# Editing a nanobody against a MarR family regulator

The target is a bacterial transcriptional regulator of the MarR family.

Target sequence: MTEPLSKRRLKLWIRLLRVTRLAEGDLREFLRVAHQSTLPRFDVMAALHRAGEALTMSELSHQLLVSNGNTTTVVDRLEKDGMVVRTPSVSDRRIVHVAFTAAGRRHFERQAADHEARVNELFARVSAADLDLLDGLLQRMTPASTTPPSTAPASTTPASTTRTTAHDIDG

Starting nanobody, numbered sequentially along its chain: QVQLQESGGGLVQAGGSLRLSCAASGNIILSNKIGWYRQAPGKEREFVAAISFNGNTKYADSVKGRFTISRDNAKNTVYLQMNSLKPEDTAVYYCASIRLRYWGQGTQVTVSS

In silico complex, binder last:
């Protein structure tokens, strides 16, 4: 007996949700045990690394897609731990730039490498061919979107694919 | 206090090469995007090339294929390798962090025919 597509799609949703929550839970525990860190700290550092330059406090908040984290509190702790520095803008001291220290960048790069290794283990039963199939299916399920990219676990993406000027040159 | 200092400018014949260096104080290269800009007399300053701390590069169309930007994190230095130089490349070259609004003092490059 073949189930209706509606029930099969509901089961798909439940399975996706379960896999996502297992992977997120593994990341949270990994950060806690191996790096004495938290997901909000990881997300701020990932945003800086993805951008490849300093970000303003406002840009950090926007790129994280999180209104549930206190970005100021997280950045303050990162600065106290020597991972980032804050510098007021010379032209407008209300604008604060956040940038990695050398130690902060190296620390994050180790975390990201360890995280990649954990993800590789979690999905070790998924072959290269399966990954190609899944990528195609997941893209089909994701609307063409103005929604900002997910922050956790972050993959590296260009900071922006468009500029605000007319007749953009792909840059 | 962050400072950027250019070096490596000079006089070179058309078709020749030069390598400019941008030495930074502090951690600016390791955590920020650094760019090269140039200004010929009576002209506006123009973008030449930039490199982010994660290695992404960008070039002006006029220099693509001839100029290569790179960095050395251990020396806290960004380089601009300029090959196949032309008289129109003659300018004062500046390195800068545009986001943080720091500029070097500039180094003169003169390409003679």
């Amino acid at each position: 007996m073949t189930e209706p597509l509606s029930k099969r799609r509901l089961k798909l949703w439940i399975r996706l949700l379960r896999v996502t929550r297992l992977a997120e839970g593994d990341l949270r525990e990994f950060l806690r045990v191996a790096h004495q860190s938290t997901l909000p700290r990881f997300d701020v550092m990932a945003a800086l690394h993805r951008a490849g330059e300093a970000l303003t406090m406002s840009e950090l908040s926007h790129q994280l897609l999180v209104s549930n984290g206190n970005t100021t509190t997280v950045v303050d702790r990162l600065e106290k731990d020597g991972m980032v520095v804050r510098t007021p803008s010379v032209s407008d001291r209300r604008i604060v730039h956040v940038a990695f220290t050398a130690a902060g960048r190296r620390h994050f790069e180790r975390q990201a490498a360890d995280h990649e290794a954990r993800v590789n283990e979690l999905f070790a039963r998924v072959s290269a061919a399966d990954l190609d199939l899944l990528d195609g299916l997941l893209q089909r399920m994701t609307p063409a979107s103005t929604t900002p990219p997910s922050t956790a676990p972050a993959s590296t993406t260009p900071a922006s694919t468009t500029r605000t000027t007319a007749h953009d040159i792909d840059g | 206090q962050v400072q950027l200092q250019e070096s490596g400018g000079g006089l070179v014949q058309a078709g020749g090469s030069l390598r400019l260096s941008c030495a930074a104080s502090g951690n600016i290269i390791l955590s920020n995007k650094i760019g090269w800009y140039r200004q010929a007399p009576g002209k506006e300053r123009e973008f030449v090339a930039a490199i982010s701390f994660n290695g992404n590069t960008k070039y002006a169309d006029s220099v693509k294929g001839r100029f290569t930007i790179s960095r050395d994190n251990a020396k806290n230095t960004v380089y601009l390798q300029m090959n196949s130089l032309k008289p129109e490349d003659t300018a004062v070259y500046y390195c800068a962090s545009i986001r943080l609004r720091y500029w070097g003092q500039g180094t003169q490059v003169t390409v003679s025919s």

All structures and effects on binding described here are computed predictions, not laboratory measurements.

## Step 1. S52G+F53E

The starting design serves as the current lead, but it cannot be placed reliably on the target, so its contacts are unknown. S52G+F53E removes a hydroxyl from its CDR2 loop and replaces an aromatic ring with an acid. Predicted binding decreases, and the pair is dropped. The variant's placement is also uncertain, and neither edit can be blamed individually.

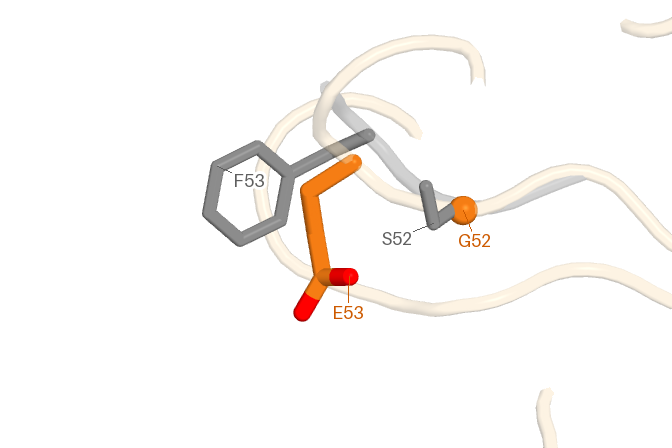
S52G+F53E, with old side chains in gray and new in orange; target residues, blue in close-ups, are too distant to appear here. Here and below, any dashes link polar atoms that lie close in one sampled model; the discussion ignores those that don't recur across predictions.

## Step 2. N54L

N54L makes a polar CDR2 residue, whose partners are unknown, hydrophobic. The binder is predicted to hold the target more loosely than the current lead does, so asparagine stays. No dependable contacts emerge to explain the loss.

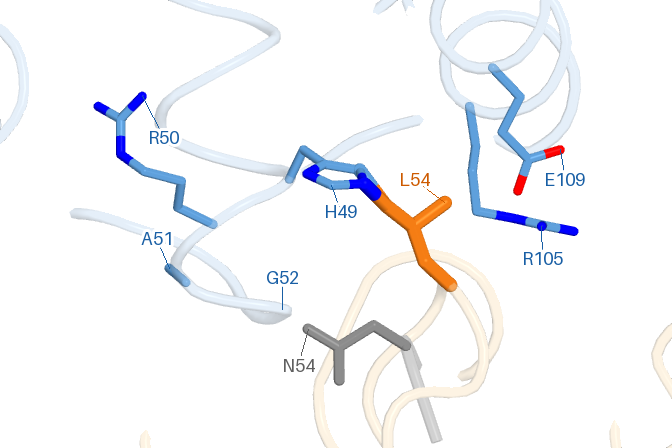
N54L beside target H49, R50, A51 and G52.

## Step 3. N32K

N32K adds a positive charge to CDR1, again at a position without established contacts. Modelled binding deteriorates relative to the current lead, and the edit is discarded. The complex remains too uncertain to suggest why.

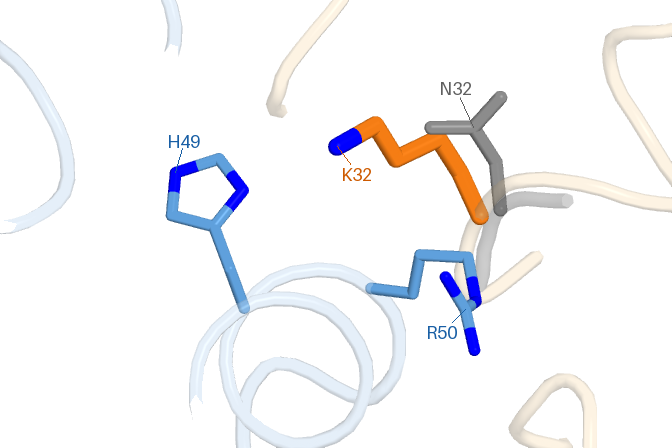
N32K with target H49 and R50.

## Step 4. L30S

L30S exchanges a CDR1 leucine of undetermined role for a small polar residue. The computed outcome is essentially no change, and the starting design remains the current lead. The binder still has no well-defined position on the target.

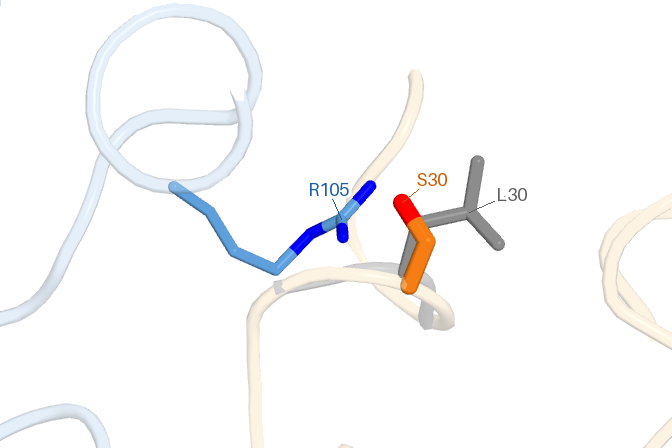
L30S near target R105.

## Step 5. R101G

R101G removes a long, charged CDR3 side chain whose contacts are unresolved. The target is expected to be bound better than by the current lead, and the edit is carried forward. The binder now adopts a credible pose, with its G101 just grazing target V90. Since glycine contributes so little contact, the gain may come from removing an obstructive side chain or letting the loop bend differently.

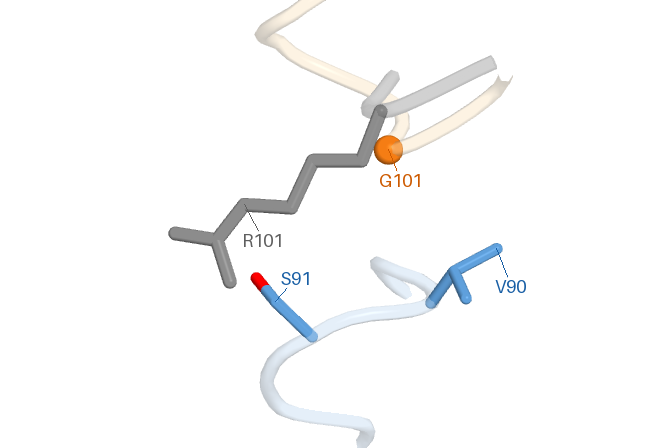
R101G beside target V90 and S91.

## Step 6. F53M

F53M replaces a ring with a flexible chain. In the current lead, binder F53 rests against target H49, G52, E53, F100 and R105, while its backbone hydrogen-bonds to target R105 and the backbone of target G52. The edit reduces predicted binding and is dropped. The pose becomes uncertain, suggesting that hydrophobicity alone cannot substitute for the flat ring.

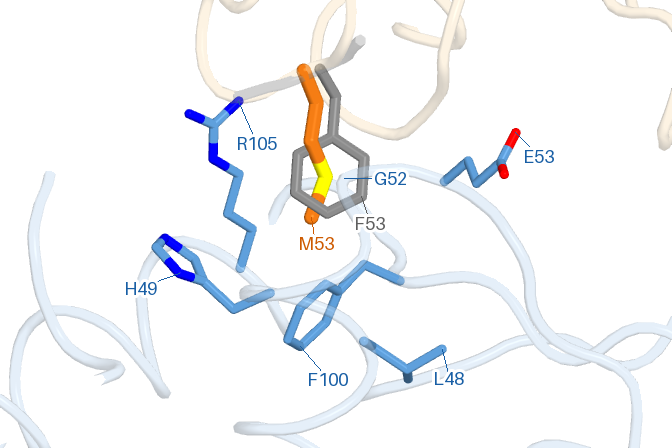
F53M among target H49, G52, E53, F100 and R105.

## Step 7. F53N

F53N puts a small amide in place of the same ring, which lies against target H49, F100 and their neighbours. Predicted binding decreases sharply, so phenylalanine stays. No reliable pose survives, probably because asparagine is too short and polar to cover this surface.

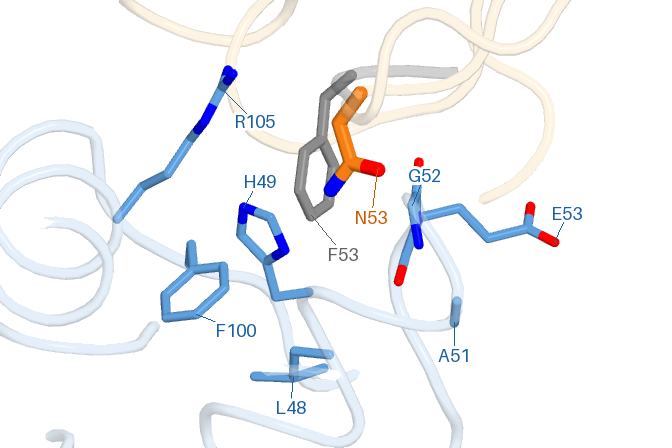
F53N overlaid on the earlier pose, with target H49, G52, F100 and R105.

## Step 8. Y102L

Y102L alters a CDR3 tyrosine that leans on target V90. The modelled binder holds on about as tightly as the current lead, which is retained. Leucine makes no consistent target contact, so the tyrosine's packing appears dispensable.

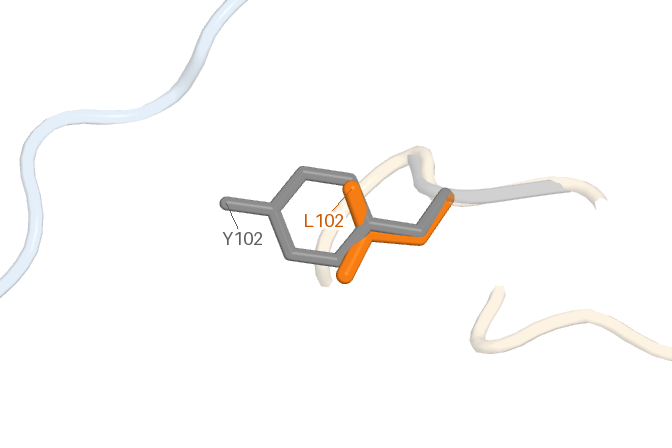
Y102L, with no target residue near enough to draw.

## Step 9. S31P

S31P changes a CDR1 serine that touches target F100 and hydrogen-bonds to its backbone. Computed binding deteriorates severely, and the edit is rejected. The binder can no longer be placed with confidence. Proline lacks both the hydroxyl and a backbone NH, and its rigid ring may distort the loop where it meets the target strand.

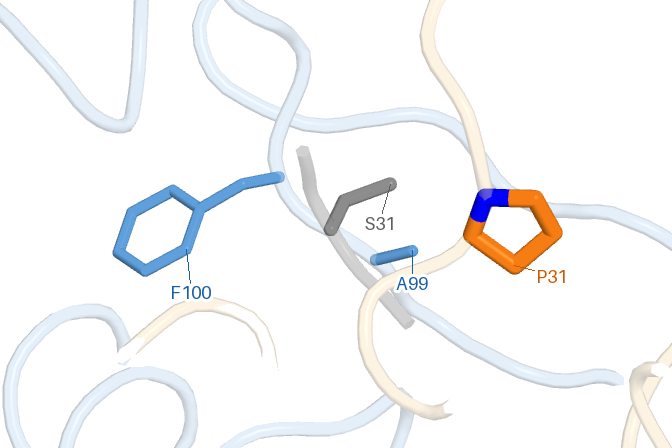
S31P overlaid on the earlier pose, with target A99 and F100.

## Step 10. I98R

I98R introduces a charge at a CDR3 position with no persistent target contact. The predicted outcome is an improvement, and the variant becomes the current lead. Arginine finds no stable partner either, and the backbone of binder R99 loses a hydrogen bond to target H97. The contacts do not explain the gain.

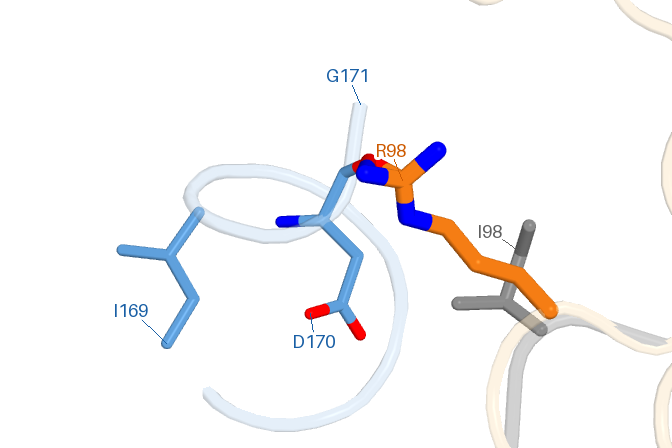
I98R with target I169, D170 and G171.

## Step 11. L30S+S52G

L30S+S52G shrinks two binder residues: L30, whose backbone hydrogen-bonds to target R105, and S52, which sits against target G52. The target is expected to be bound better than by the current lead, and both edits are kept.

Binder S30 preserves the backbone bond, while the new glycine only brushes target G52. Elsewhere, binder F47 gains contact with target I169, and binder N54 with target G52. Smaller side chains may let the binder settle closer. L30S was neutral in step 4, but in a different background, so neither edit earns sole credit.

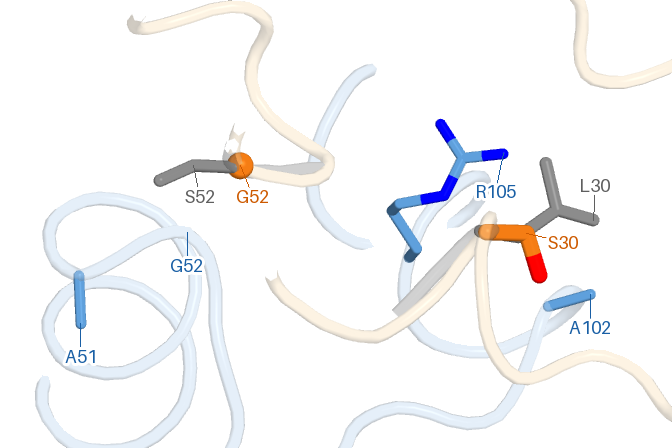
L30S+S52G with target A51, G52, A102 and R105.

## Step 12. K33H+L100F

K33H+L100F alters binder K33, which lies along target E53 and forms a salt bridge with it, and binder L100, which contacts target H97. The pair greatly reduces predicted binding and is discarded. The pose is no longer dependable. A shorter, mostly neutral histidine would plausibly forfeit the salt bridge, although the bulkier phenylalanine could also be responsible.

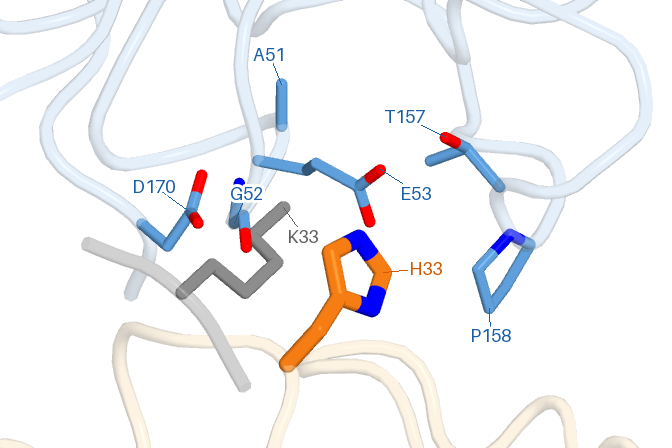
K33H with target G52, E53 and D170.

## Step 13. S31A

S31A removes the hydroxyl from the serine that hydrogen-bonds to the backbone of target F100. Predicted binding shows no real change, and the current lead stands. Alanine nestles against target F100 without the bond. This suggests that proline's cost in step 9 came from its shape or backbone constraints more than from the missing hydroxyl.

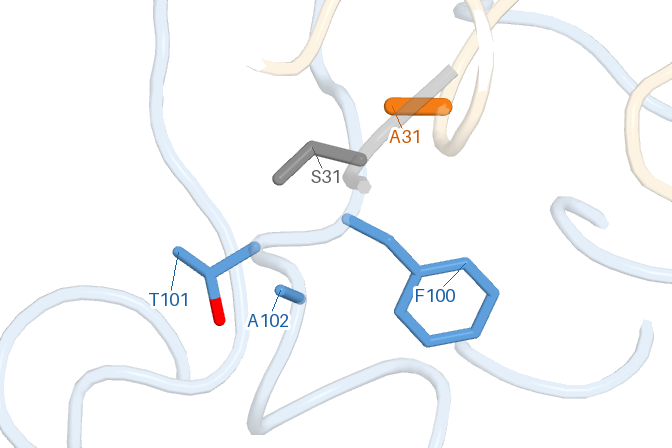
S31A beside target F100, T101 and A102.

## Step 14. N32L

N32L replaces a CDR1 amide that only skims target G52, E53, A54 and A99. The binder is predicted to hold on more tightly than the current lead, and the edit is adopted.

Leucine itself merely grazes target G52, but the binder shifts. Its I28 now meets target T87, and its L100 forms a backbone-to-backbone hydrogen bond with target V90. In exchange, binder F47 and R99 lose their packing against target I169 and A54, respectively. The benefit seems indirect, perhaps a rearrangement of CDR1 that the charged lysine of step 3 did not provide.

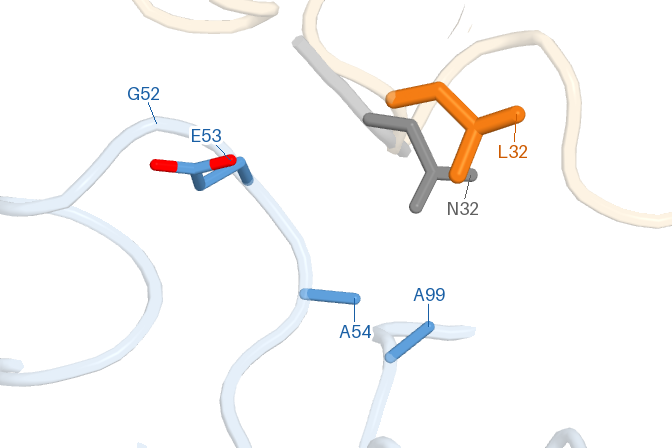
N32L with target G52, E53, A54 and A99.

## Step 15. S30Y+K33D

S30Y+K33D enlarges binder S30, in light contact with target A102 and R105, and reverses the charge of binder K33, now salt-bridged to target E53 and D170. Modelled binding deteriorates steeply, and neither edit is kept. No trustworthy pose remains. Repulsion between aspartate and the two target acids is a likely cause, though crowding by tyrosine cannot be excluded.

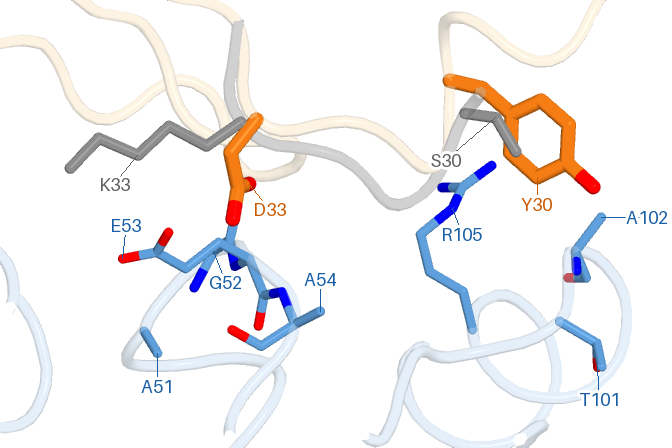
S30Y+K33D overlaid on the earlier pose, with target E53, A102 and R105.

## Step 16. F53Y

F53Y adds a hydroxyl to the ring seated against target H49, G52, E53, F100 and R105. The computed outcome is a large decline, and phenylalanine is retained. Tyrosine keeps most of these contacts and hydrogen-bonds to the backbone of target L48, but it loses target H49 and the binder moves. The site apparently cannot accept the hydroxyl without a displacement that costs more than the new bond returns.

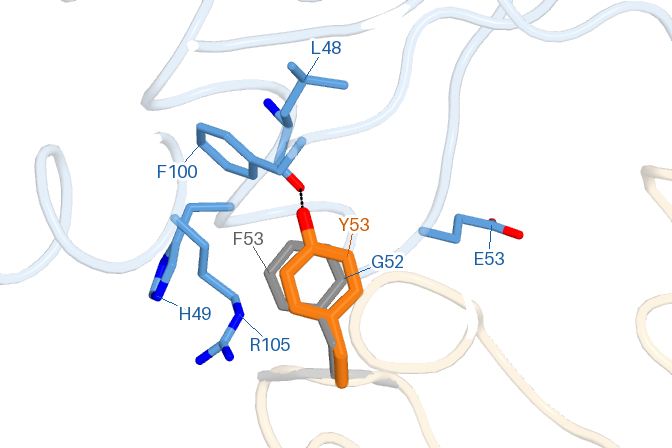
F53Y among target L48, H49, G52, F100 and R105.

## Step 17. K33R+L100M

K33R+L100M makes two conservative exchanges. Binder K33 pairs with target E53 and D170, while binder L100 touches target H97 and bonds backbone to backbone with target V90. The target is expected to be bound about as well as by the current lead, which stays in place.

Arginine keeps the salt bridge to target D170 but only packs against target E53. Methionine preserves leucine's contacts and also reaches target T87, and binder R99 gains a hydrogen bond to target H97. With charge and hydrophobicity conserved, the gains and losses may cancel.

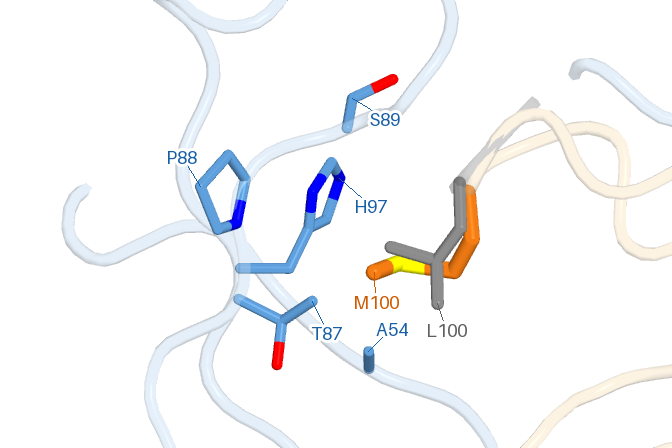
L100M with target T87, P88, S89 and H97.

## Step 18. R99W

R99W replaces a CDR3 arginine that forms salt bridges with target E53 and E59, hydrogen-bonds to the backbone of target A54, and lies against target E53 and H97. The edit reduces predicted binding and is dropped. Tryptophan retains only the contact with target H97. Binder I28 also loses target T87, and binder L100 and Y102 lose their interactions with target V90. The arginine's polar network therefore seems to position neighbouring parts of the interface as well.

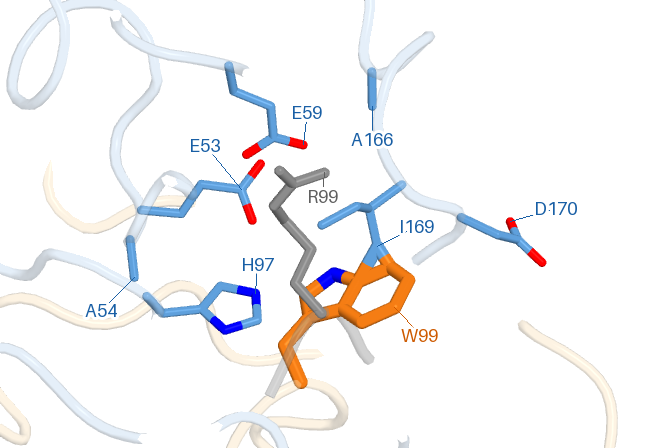
R99W with target E53, A54, E59 and H97.

## The resulting design

The best design is that of step 14, carrying L30S+N32L+S52G+I98R+R101G. Its predicted binding is far better than that of the starting nanobody, although the modelled interface is only moderately confident.

Final sequence: QVQLQESGGGLVQAGGSLRLSCAASGNIISSLKIGWYRQAPGKEREFVAAIGFNGNTKYADSVKGRFTISRDNAKNTVYLQMNSLKPEDTAVYYCASRRLGYWGQGTQVTVSS

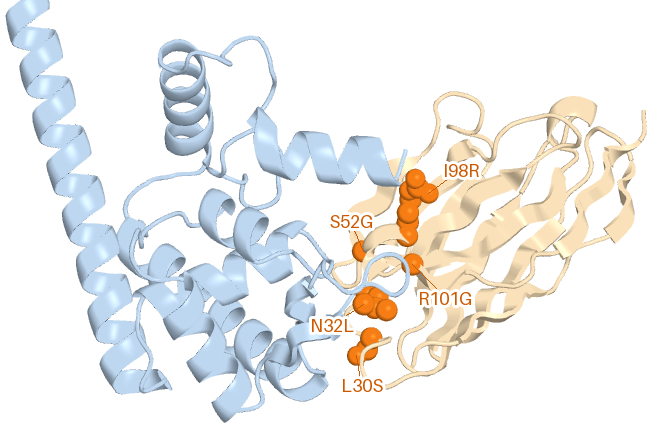
The final complex, with the target in pale blue, the binder in pale orange and side chains that differ from the start as orange spheres.

## What the target asks of a binder

The predictions favor phenylalanine at binder position 53, against target H49, F100 and R105; methionine, asparagine and even tyrosine fare worse. They also favor long, positive side chains at binder positions 33 and 99, facing the acidic target residues E53, E59 and D170, although the evidence for position 33 comes only from paired edits.

Around these anchors, binder N54 hydrogen-bonds to the backbone of target H49 and R50, and binder I28 rests on target T87. Leucine, or probably methionine, suits binder position 100 beside target H97, and a small serine or alanine suits position 31. Framework residues Y37 and F47 meet the target's C-terminus, but their importance is untested.

The predicted gains arise at binder positions that touch the target little or not at all: glycine at 101, arginine at 98, leucine at 32, and serine at 30 together with glycine at 52. The predictions thus favor adjusting the residues around the anchors, while avoiding proline at 31, replacement of the phenyl ring at 53, and loss of positive charge at 99 or, probably, 33.